# Side-chain changes in a minibinder for a clostridial NADH-quinone oxidoreductase

The target is NADH-quinone oxidoreductase from Clostridia, possibly a single domain of it: MDKQIKLVEKLAKKFKDKVAVLEEEPGTLYVNKDDVLDVMGTIKDKYHFNMLLDSTAVDYEEKMVAVYHLMSLPECDQLKVKVNLEREDPRLSSVVSLWAAANLMERETYDLLGIIYEGHPDLKRVLCSDDFEGHPLRKDYKVEARR

The starting design is a 75-residue helical minibinder: MTEDQRFVRAAERRFGIRVEDLEGDQQLAFAYAYRAIKAGIRPEDVERLMRAAGRSPSVIAHTVAWVRVMQEPRQ

Predicted structure:
């Protein structure tokens, strides 16, 4: 944890107003949604985070938060990145151009939560059928929707 | 050496490739296997969950192989 906190503090100084660190989450780097490709590209290329372990999201009702877990290989340093999104129009740039593994992970998150990954080459549902209504991990999803 | 470094080295030895050289579905399989190992999910359950989730047979097979190698008890 100390190593992750020091890394996040270093990145916060590097990226200035493009990122933030919350006092209650000192090991997490928050990236502004409009700066995702710029910041994440630098994290990959200059800080050598060459493996995307997870791309997912959490629905907090008032907002949606994209979450990325990155790893530098072979060093195995980890970095957690979060991006606050508007819940009613959750969208941000796809990171498939940075990590090929994001292709399927972004499709999964789109399928379950409805986040639009701009620039994704084939953003289609994976788990739910194309005609499935809604996104089952959203907090406003209604399981009784069939009548 | 950390637990994560041990996992990476075991995987490199088993599959004969450096983890930084993984591409495409191999990266995806590594990421899923790493998450499954951290969550303590058995290989049989990983396969069942990934099949139910509609993952390709190739990605499932690589992921399960990674989980089995990395979760085997040390003998």
């Amino acid at each position: 944890m100390d190593k992750q906190i020091k890394l996040v503090e270093k990145l916060a100084k590097k990226f200035k107003d493009k990122v933030a660190v919350l006092e209650e989450e000192p090991g997490t780097l928050y990236v502004n949604k409009d700066d995702v490709l710029d910041v994440m590209g630098t994290i990959k290329d200059k800080y050598h985070f060459n493996m995307l372990l997870d791309s997912t999201a959490v629905d907090y009702e008032e907002k949606m938060v994209a979450v990325y877990h990155l790893m530098s290989l072979p060093e195995c340093d980890q970095l957690k990145v979060k991006v606050n999104l508007e819940r009613e129009d959750p969208r941000l740039s796809s990171v498939v151009s940075l990590w090929a593994a994001a292709n399927l992970m972004e499709r999964e998150t789109y399928d379950l939560l409805g986040i639009i990954y701009e620039g994704h080459p084939d953003l289609k549902r994976v788990l739910c059928s194309d005609d499935f209504e809604g996104h089952p991990l959203r907090k406003d999803y209604k399981v009784e929707a069939r009548r | 050496m950390t637990e994560d470094q041990r996992f990476v080295r075991a995987a490199e030895r088993r599959f004969g490739i450096r983890v930084e050289d993984l591409e495409g579905d191999q990266q995806l399989a590594f990421a899923y296997a790493y998450r499954a190992i951290k969550a303590g999910i058995r290989p049989e359950d990983v396969e069942r969950l990934m099949r139910a989730a509609g993952r390709s047979p190739s990605v499932i097979a690589h992921t399960v192989a990674w989980v089995r190698v990395m979760q085997e008890p040390r003998q």

The site on the target comprises strand residues (M51, L53, D54, M71, C76, Q78), a loop (L73 to E75) and a helical flank (A100, A101, L104, M105, E108). Binder helix 1 sits against target C76, while helix 2 lies across the strands and flank.

All structures and outcomes described here come from computation, and none has been measured experimentally. Each variant is compared with its parent, the best design up to that point.

## 1. A11I/M50A

Neither A11 in binder helix 1 nor M50 in helix 3 touches the target consistently. Predicted affinity rises, and this variant becomes the parent. The new side chains also lack steady contacts, but binder R35 gains a hydrogen bond to the backbone of target L53, and binder R55 loosens from target L104. The benefit may be indirect, through the binder's own packing.

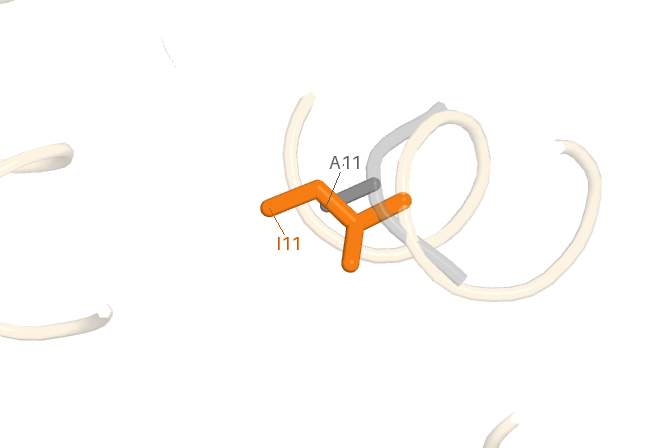
A11I, with the old side chain gray and the new one orange; target residues, blue in other close-ups, are too distant to appear. The close-ups each come from a single predicted structure, whose polar contacts are dashed; some don't hold up in repeat predictions, and the text doesn't count them.

## 2. L28Q/A53Q

L28 in binder helix 2 rests against target A101, L104 and M105, while A53 in helix 3 grazes target V126 and L127. Predicted affinity is essentially unchanged, so the parent stays. Q28 keeps only target A101, Q53 makes glancing contacts, and binder Y32 loses target L104 and E108. Close packing on this flank may be partly dispensable.

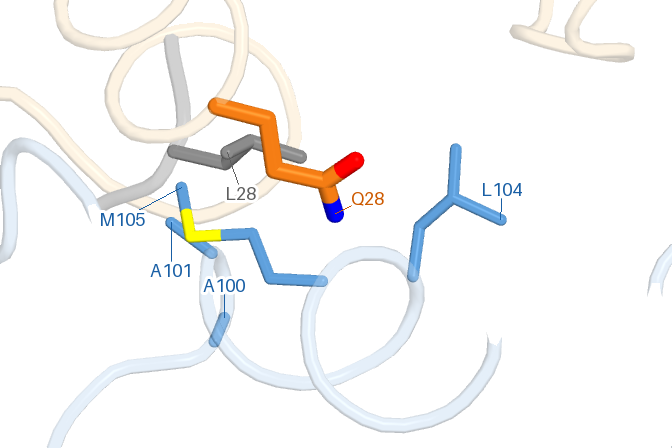
L28Q beside target A100, A101, L104 and M105.

## 3. V19L/R35E

Binder loop residue V19 lies against target L73 and P74. R35, in helix 2, forms a salt bridge with target D54 and a hydrogen bond to the L53 backbone. Predicted affinity falls sharply, and no reliable binding arrangement emerges. Glutamate would probably repel target D54, although the larger residue at position 19 may share responsibility.

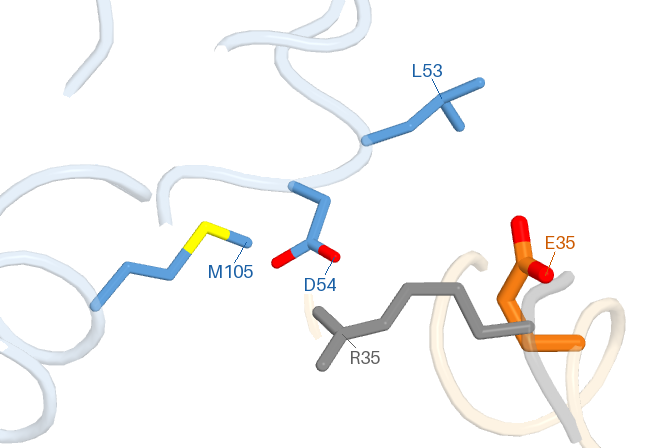
R35E, overlaid on the parent's pose, with target L53, D54 and M105.

## 4. D4E/F30L

D4 in binder helix 1 touches target M71 and C76 and hydrogen-bonds to Q78. F30 in helix 2 covers target M51, L53 and L73. Predicted affinity is far lower, and the binder cannot be placed with confidence. Glutamate may overreach the hydrogen bond, or leucine may cover the hydrophobic patch less fully than a ring.

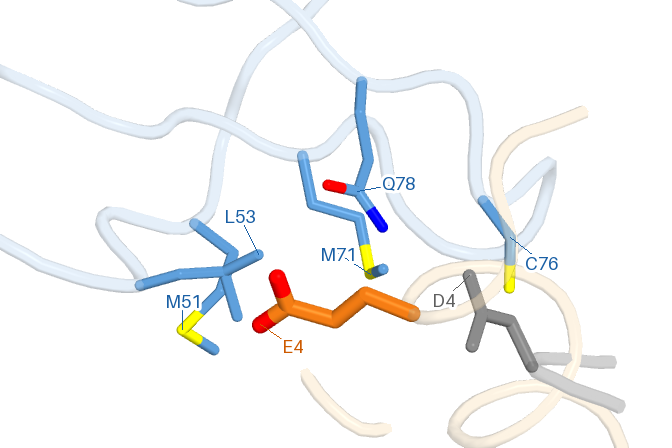
D4E, superimposed on the parent's pose, near target M71, C76 and Q78.

## 5. V8L/L28N

V8 in binder helix 1 contacts target C76, and binder L28 meets target A101, L104 and M105. Predicted affinity drops steeply, with no dependable pose to inspect. Leucine may crowd target C76. Since glutamine is tolerated at position 28, any harm from asparagine probably involves its shorter reach or weaker helix preference more than its polarity.

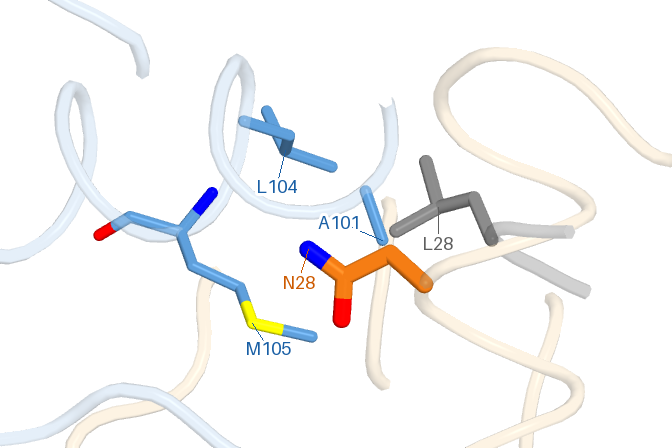
L28N with target A101, L104 and M105.

## 6. A31L/Y32W

In binder helix 2, A31 sits on target L53, while Y32 touches target L104 and hydrogen-bonds to E108. The pair has a much lower predicted affinity, and its placement is uncertain. Where a methyl group already reaches the target, leucine may have no room, though the bulk of tryptophan could also interfere.

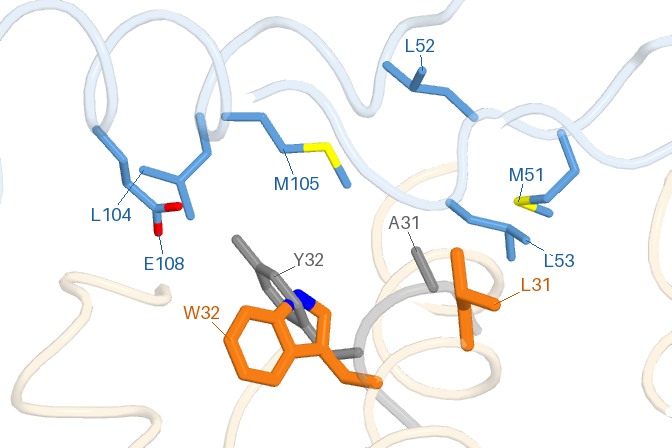
A31L/Y32W, laid onto the parent's pose, with target L53, L104, M105 and E108.

## 7. L49R/R55M

L49 in binder helix 3 has no lasting target contact, and the binder's loop residue R55 only brushes target L104 and E108. Predicted affinity is higher, and both changes carry forward. R49 makes no steady contact, M55 skims target L104, and binder L28 and Y32 lose packing on target M105 and L104, respectively. These contacts do not explain the gain.

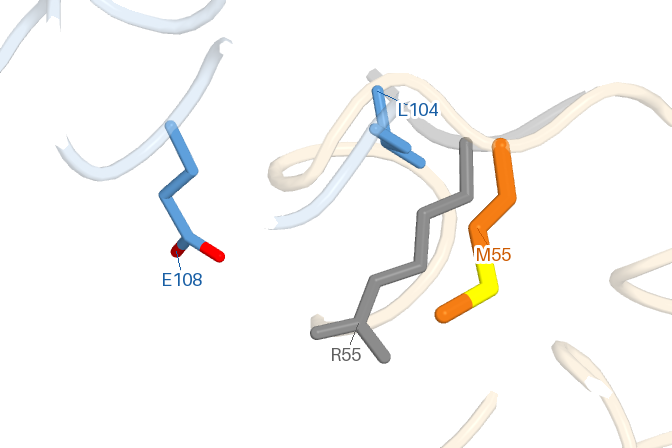
R55M near target L104 and E108.

## 8. Q5R/R35T

Q5 in binder helix 1 touches target C76 and hydrogen-bonds to the E75 backbone, while binder R35 engages target L53 and D54. Predicted affinity falls. R5 keeps the packing but loses the hydrogen bond, T35 scarcely reaches target L53, and binder Y32 releases target E108. Threonine is short and uncharged, so the missing salt bridge is a plausible cause, alongside the lost hydrogen bonds.

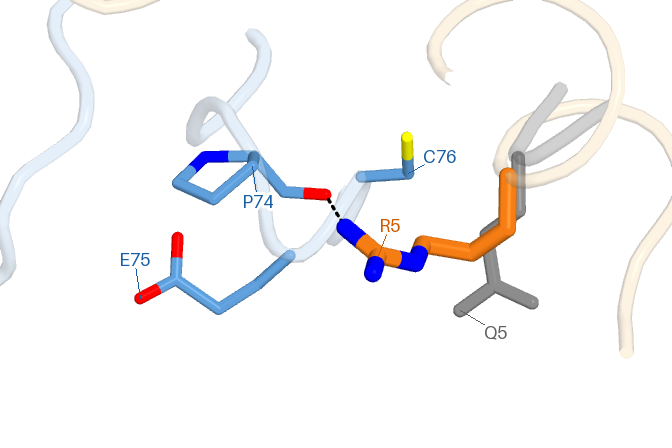
Q5R beside target P74, E75 and C76.

## 9. G24A/P73V

G24 in binder helix 2 lightly touches target A100, and P73 in binder helix 4 has no steady partner on the target. Predicted affinity rises, making this the new parent. Neither position gains contacts. Binder F30 now reaches target M71, while binder Q27 loses a hydrogen bond to target N50 and binder L28 loses target L104. Glycine and proline both tend to destabilize helices, so replacing them may steady the fold.

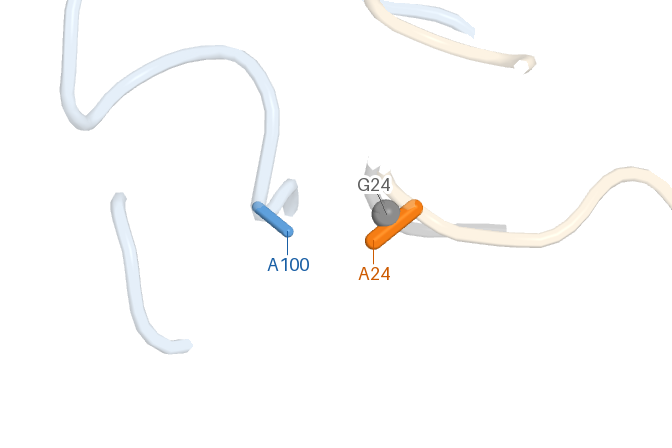
G24A next to target A100.

## 10. V8I/L28G

In the parent, V8 rests on target C76 and L28 on target A101. Predicted affinity is far lower. I8 adds a contact with target L73, but G28 hardly meets target A101, and binder F30 loses target M71 and L73. Glycine may weaken helix 2, or isoleucine may displace the F30 ring.

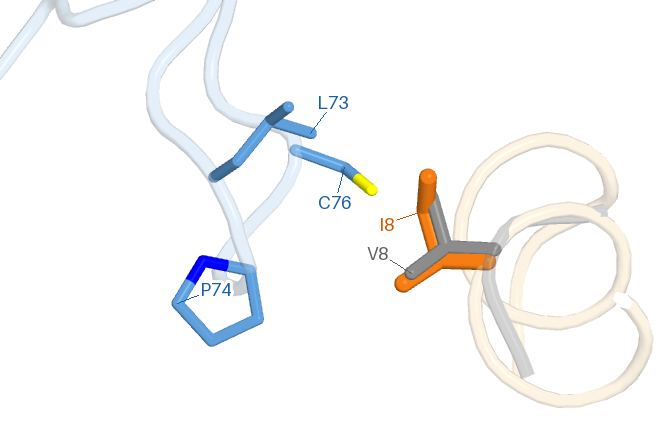
V8I with target L73, P74 and C76.

## 11. E20R/F30M

Binder loop residue E20 touches target P74, and binder F30 spans target M51, L53, M71 and L73. A large fall in predicted affinity follows, and the binder shifts. R20 gains contact with target H48, a hydrogen bond to the L73 backbone and a salt bridge with E75, whereas M30 retains only target M51. New bonds at the rim apparently cannot make up for lost central packing.

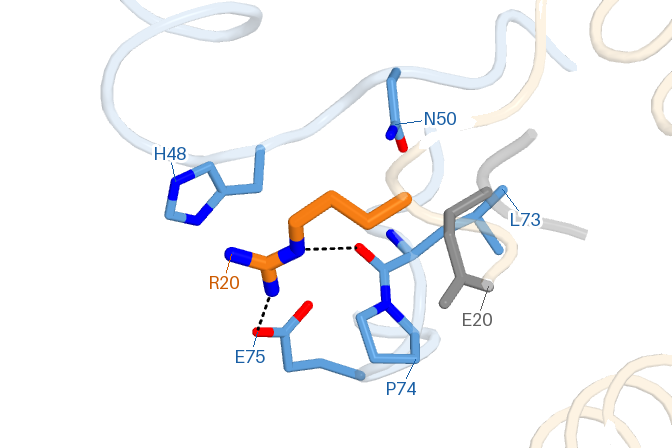
E20R among target H48, L73, P74 and E75.

## 12. E12R/A53G

E12 in binder helix 1 lacks a steady target contact, and binder A53 grazes target L104, E108 and V126. Predicted affinity is lower. Neither replacement engages the target firmly, while binder F30 loses target M71 and L73, and binder V19 loses target P74. A more flexible helix 3 or the reversed charge may disturb the interface indirectly.

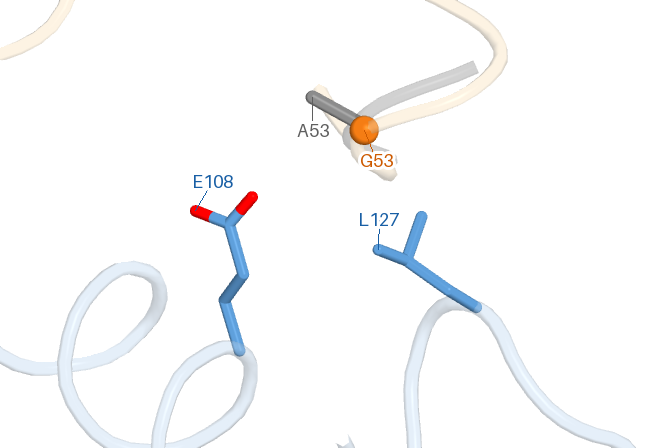
A53G near target E108 and L127.

## 13. E20D/Q27W

Binder E20 lies against target P74, and Q27 in helix 2 against target M51. Predicted affinity declines. D20 keeps its contact and W27 adds target N50, but binder F30 loses target L53 and M71, and binder Q5 loses its hydrogen bond. The bulky indole may tilt helix 2 toward the target's helical flank, where contacts increase.

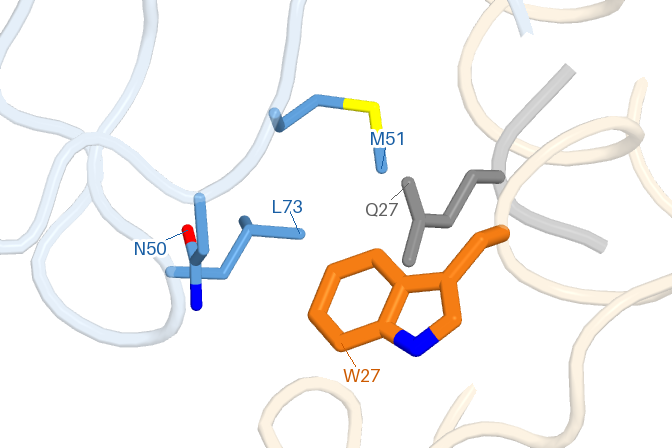
Q27W beside target N50, M51 and L73.

## 14. D4H/Y34W

Binder D4 and Y34, the latter in helix 2, both touch target M71 and hydrogen-bond to Q78; Y34 also covers target L53. Predicted affinity falls a long way, and no credible pose is found. Both replacements are larger and reposition the polar atoms, which probably spoils the fit around target Q78.

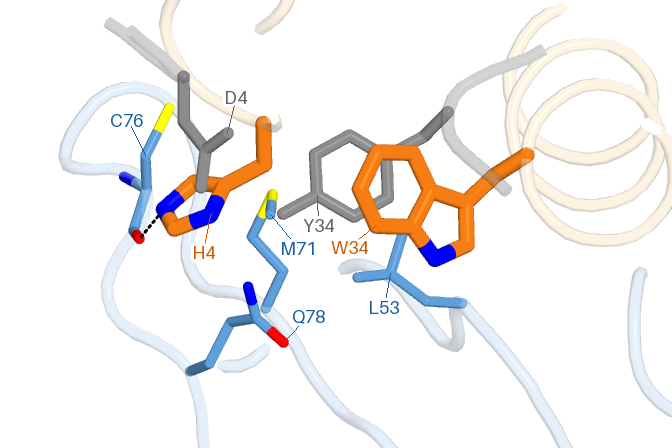
D4H/Y34W with target L53, M71, C76 and Q78.

## 15. E20A/Y32F

Binder E20 contacts target P74, and binder Y32 hydrogen-bonds to target E108. Predicted affinity holds about level, and the parent is retained. A20 merely brushes the target, and F32, lacking the hydroxyl, has no steady contact. Both original interactions seem to contribute little, although new packing of binder M55 on target L104 could compensate.

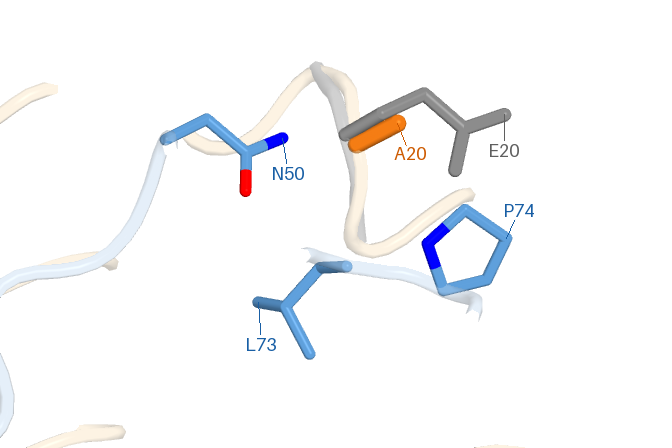
E20A near target N50, L73 and P74.

## 16. L28A/A31R

Binder L28 meets target A101, and binder A31 meets target L53. Predicted affinity is much lower. The binder adopts a different pose, with A28 on target L127 and R31 in a salt bridge with target E108. As in variant 6, a large residue at position 31 may not fit over the strand, though neither variant isolates that change.

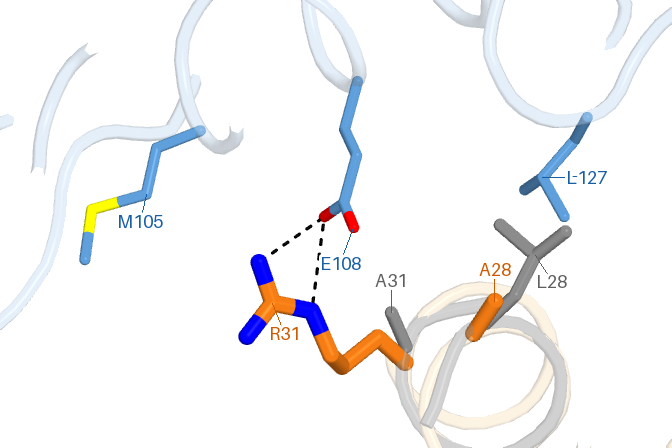
L28A/A31R with target M105, E108 and L127, the parent overlaid on the new pose.

## 17. F30Q/M55A

Binder F30 covers target M51, L53, M71 and L73, while binder M55 skims target L104. Predicted affinity falls heavily. In a shifted pose, Q30 keeps only target M51, A55 has no steady contact, and binder A31 leaves target L53. The resemblance to variant 11 points to loss of the aromatic ring as the likelier cause.

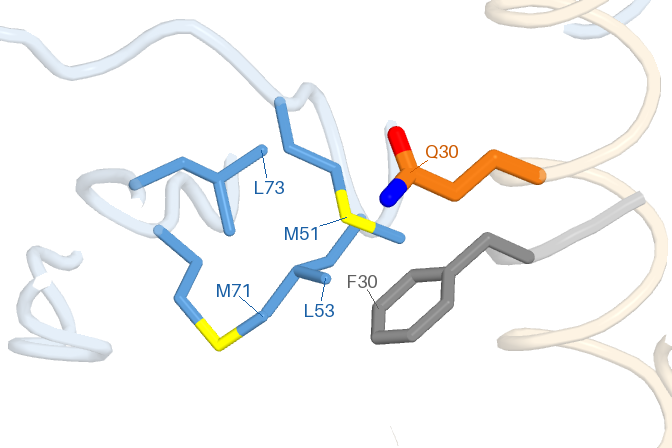
F30Q with target M51, L53, M71 and L73.

## 18. Q27I/R35Y

Binder Q27 rests on target M51, and binder R35 bonds to target D54 and the L53 backbone. Predicted affinity ends up far below the parent's. The binder shifts, I27 makes only faint contacts, Y35 has no steady partner, and binder F30 loses target L53 and M71. Tyrosine cannot supply the salt bridge, which probably helps hold helix 2 in register.

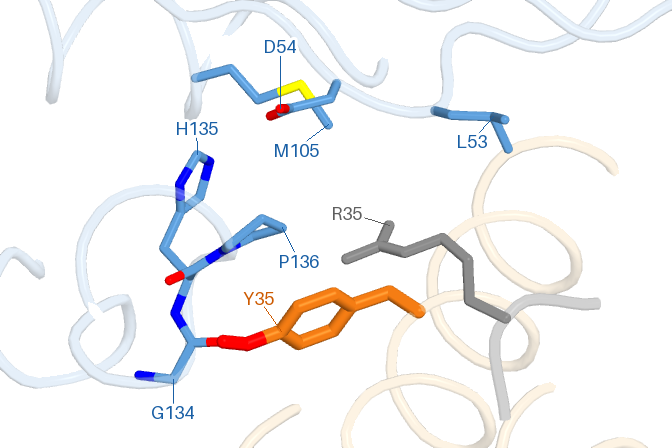
R35Y with target L53, D54, M105 and H135.

## The final design and what the target favors

The best design is variant 9, which carries A11I/G24A/L49R/M50A/R55M/P73V: MTEDQRFVRAIERRFGIRVEDLEADQQLAFAYAYRAIKAGIRPEDVERRARAAGMSPSVIAHTVAWVRVMQEVRQ

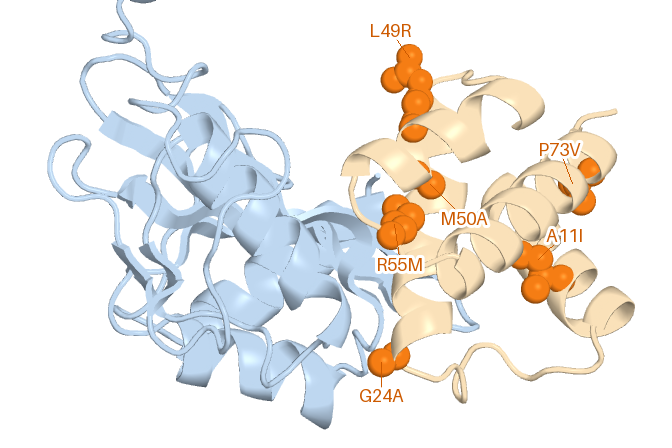
The final complex, with the target pale blue, the binder pale orange and side chains that differ from the start as orange spheres.

Its predicted affinity is far higher than the starting design's, and its interface is modelled with confidence. None of the retained changes makes firm contact with the target, so they may act by supporting the existing binding face. Because they arrive in pairs, their individual contributions are unknown.

The predictions favor a binder with phenylalanine at position 30 over target M51, L53, M71 and L73, a small residue at 31 against target L53, and arginine at 35 paired with target D54. They also favor keeping binder D4 and Y34 as hydrogen-bond partners of target Q78, Q5 and V8 against target C76, and V19 on the target loop. Binder positions 20 and 32 appear more permissive, and position 28 accepts leucine or glutamine, whereas every variant with a shorter residue there fares much worse.

Although paired changes leave each cause uncertain, the predictions argue against removing the ring at 30 or the positive charge at 35, adding bulk at 8, 27, 31 or 34, and putting glycine into the helices. They also disfavor extra contacts at the rim that come at the expense of the central hydrophobic packing.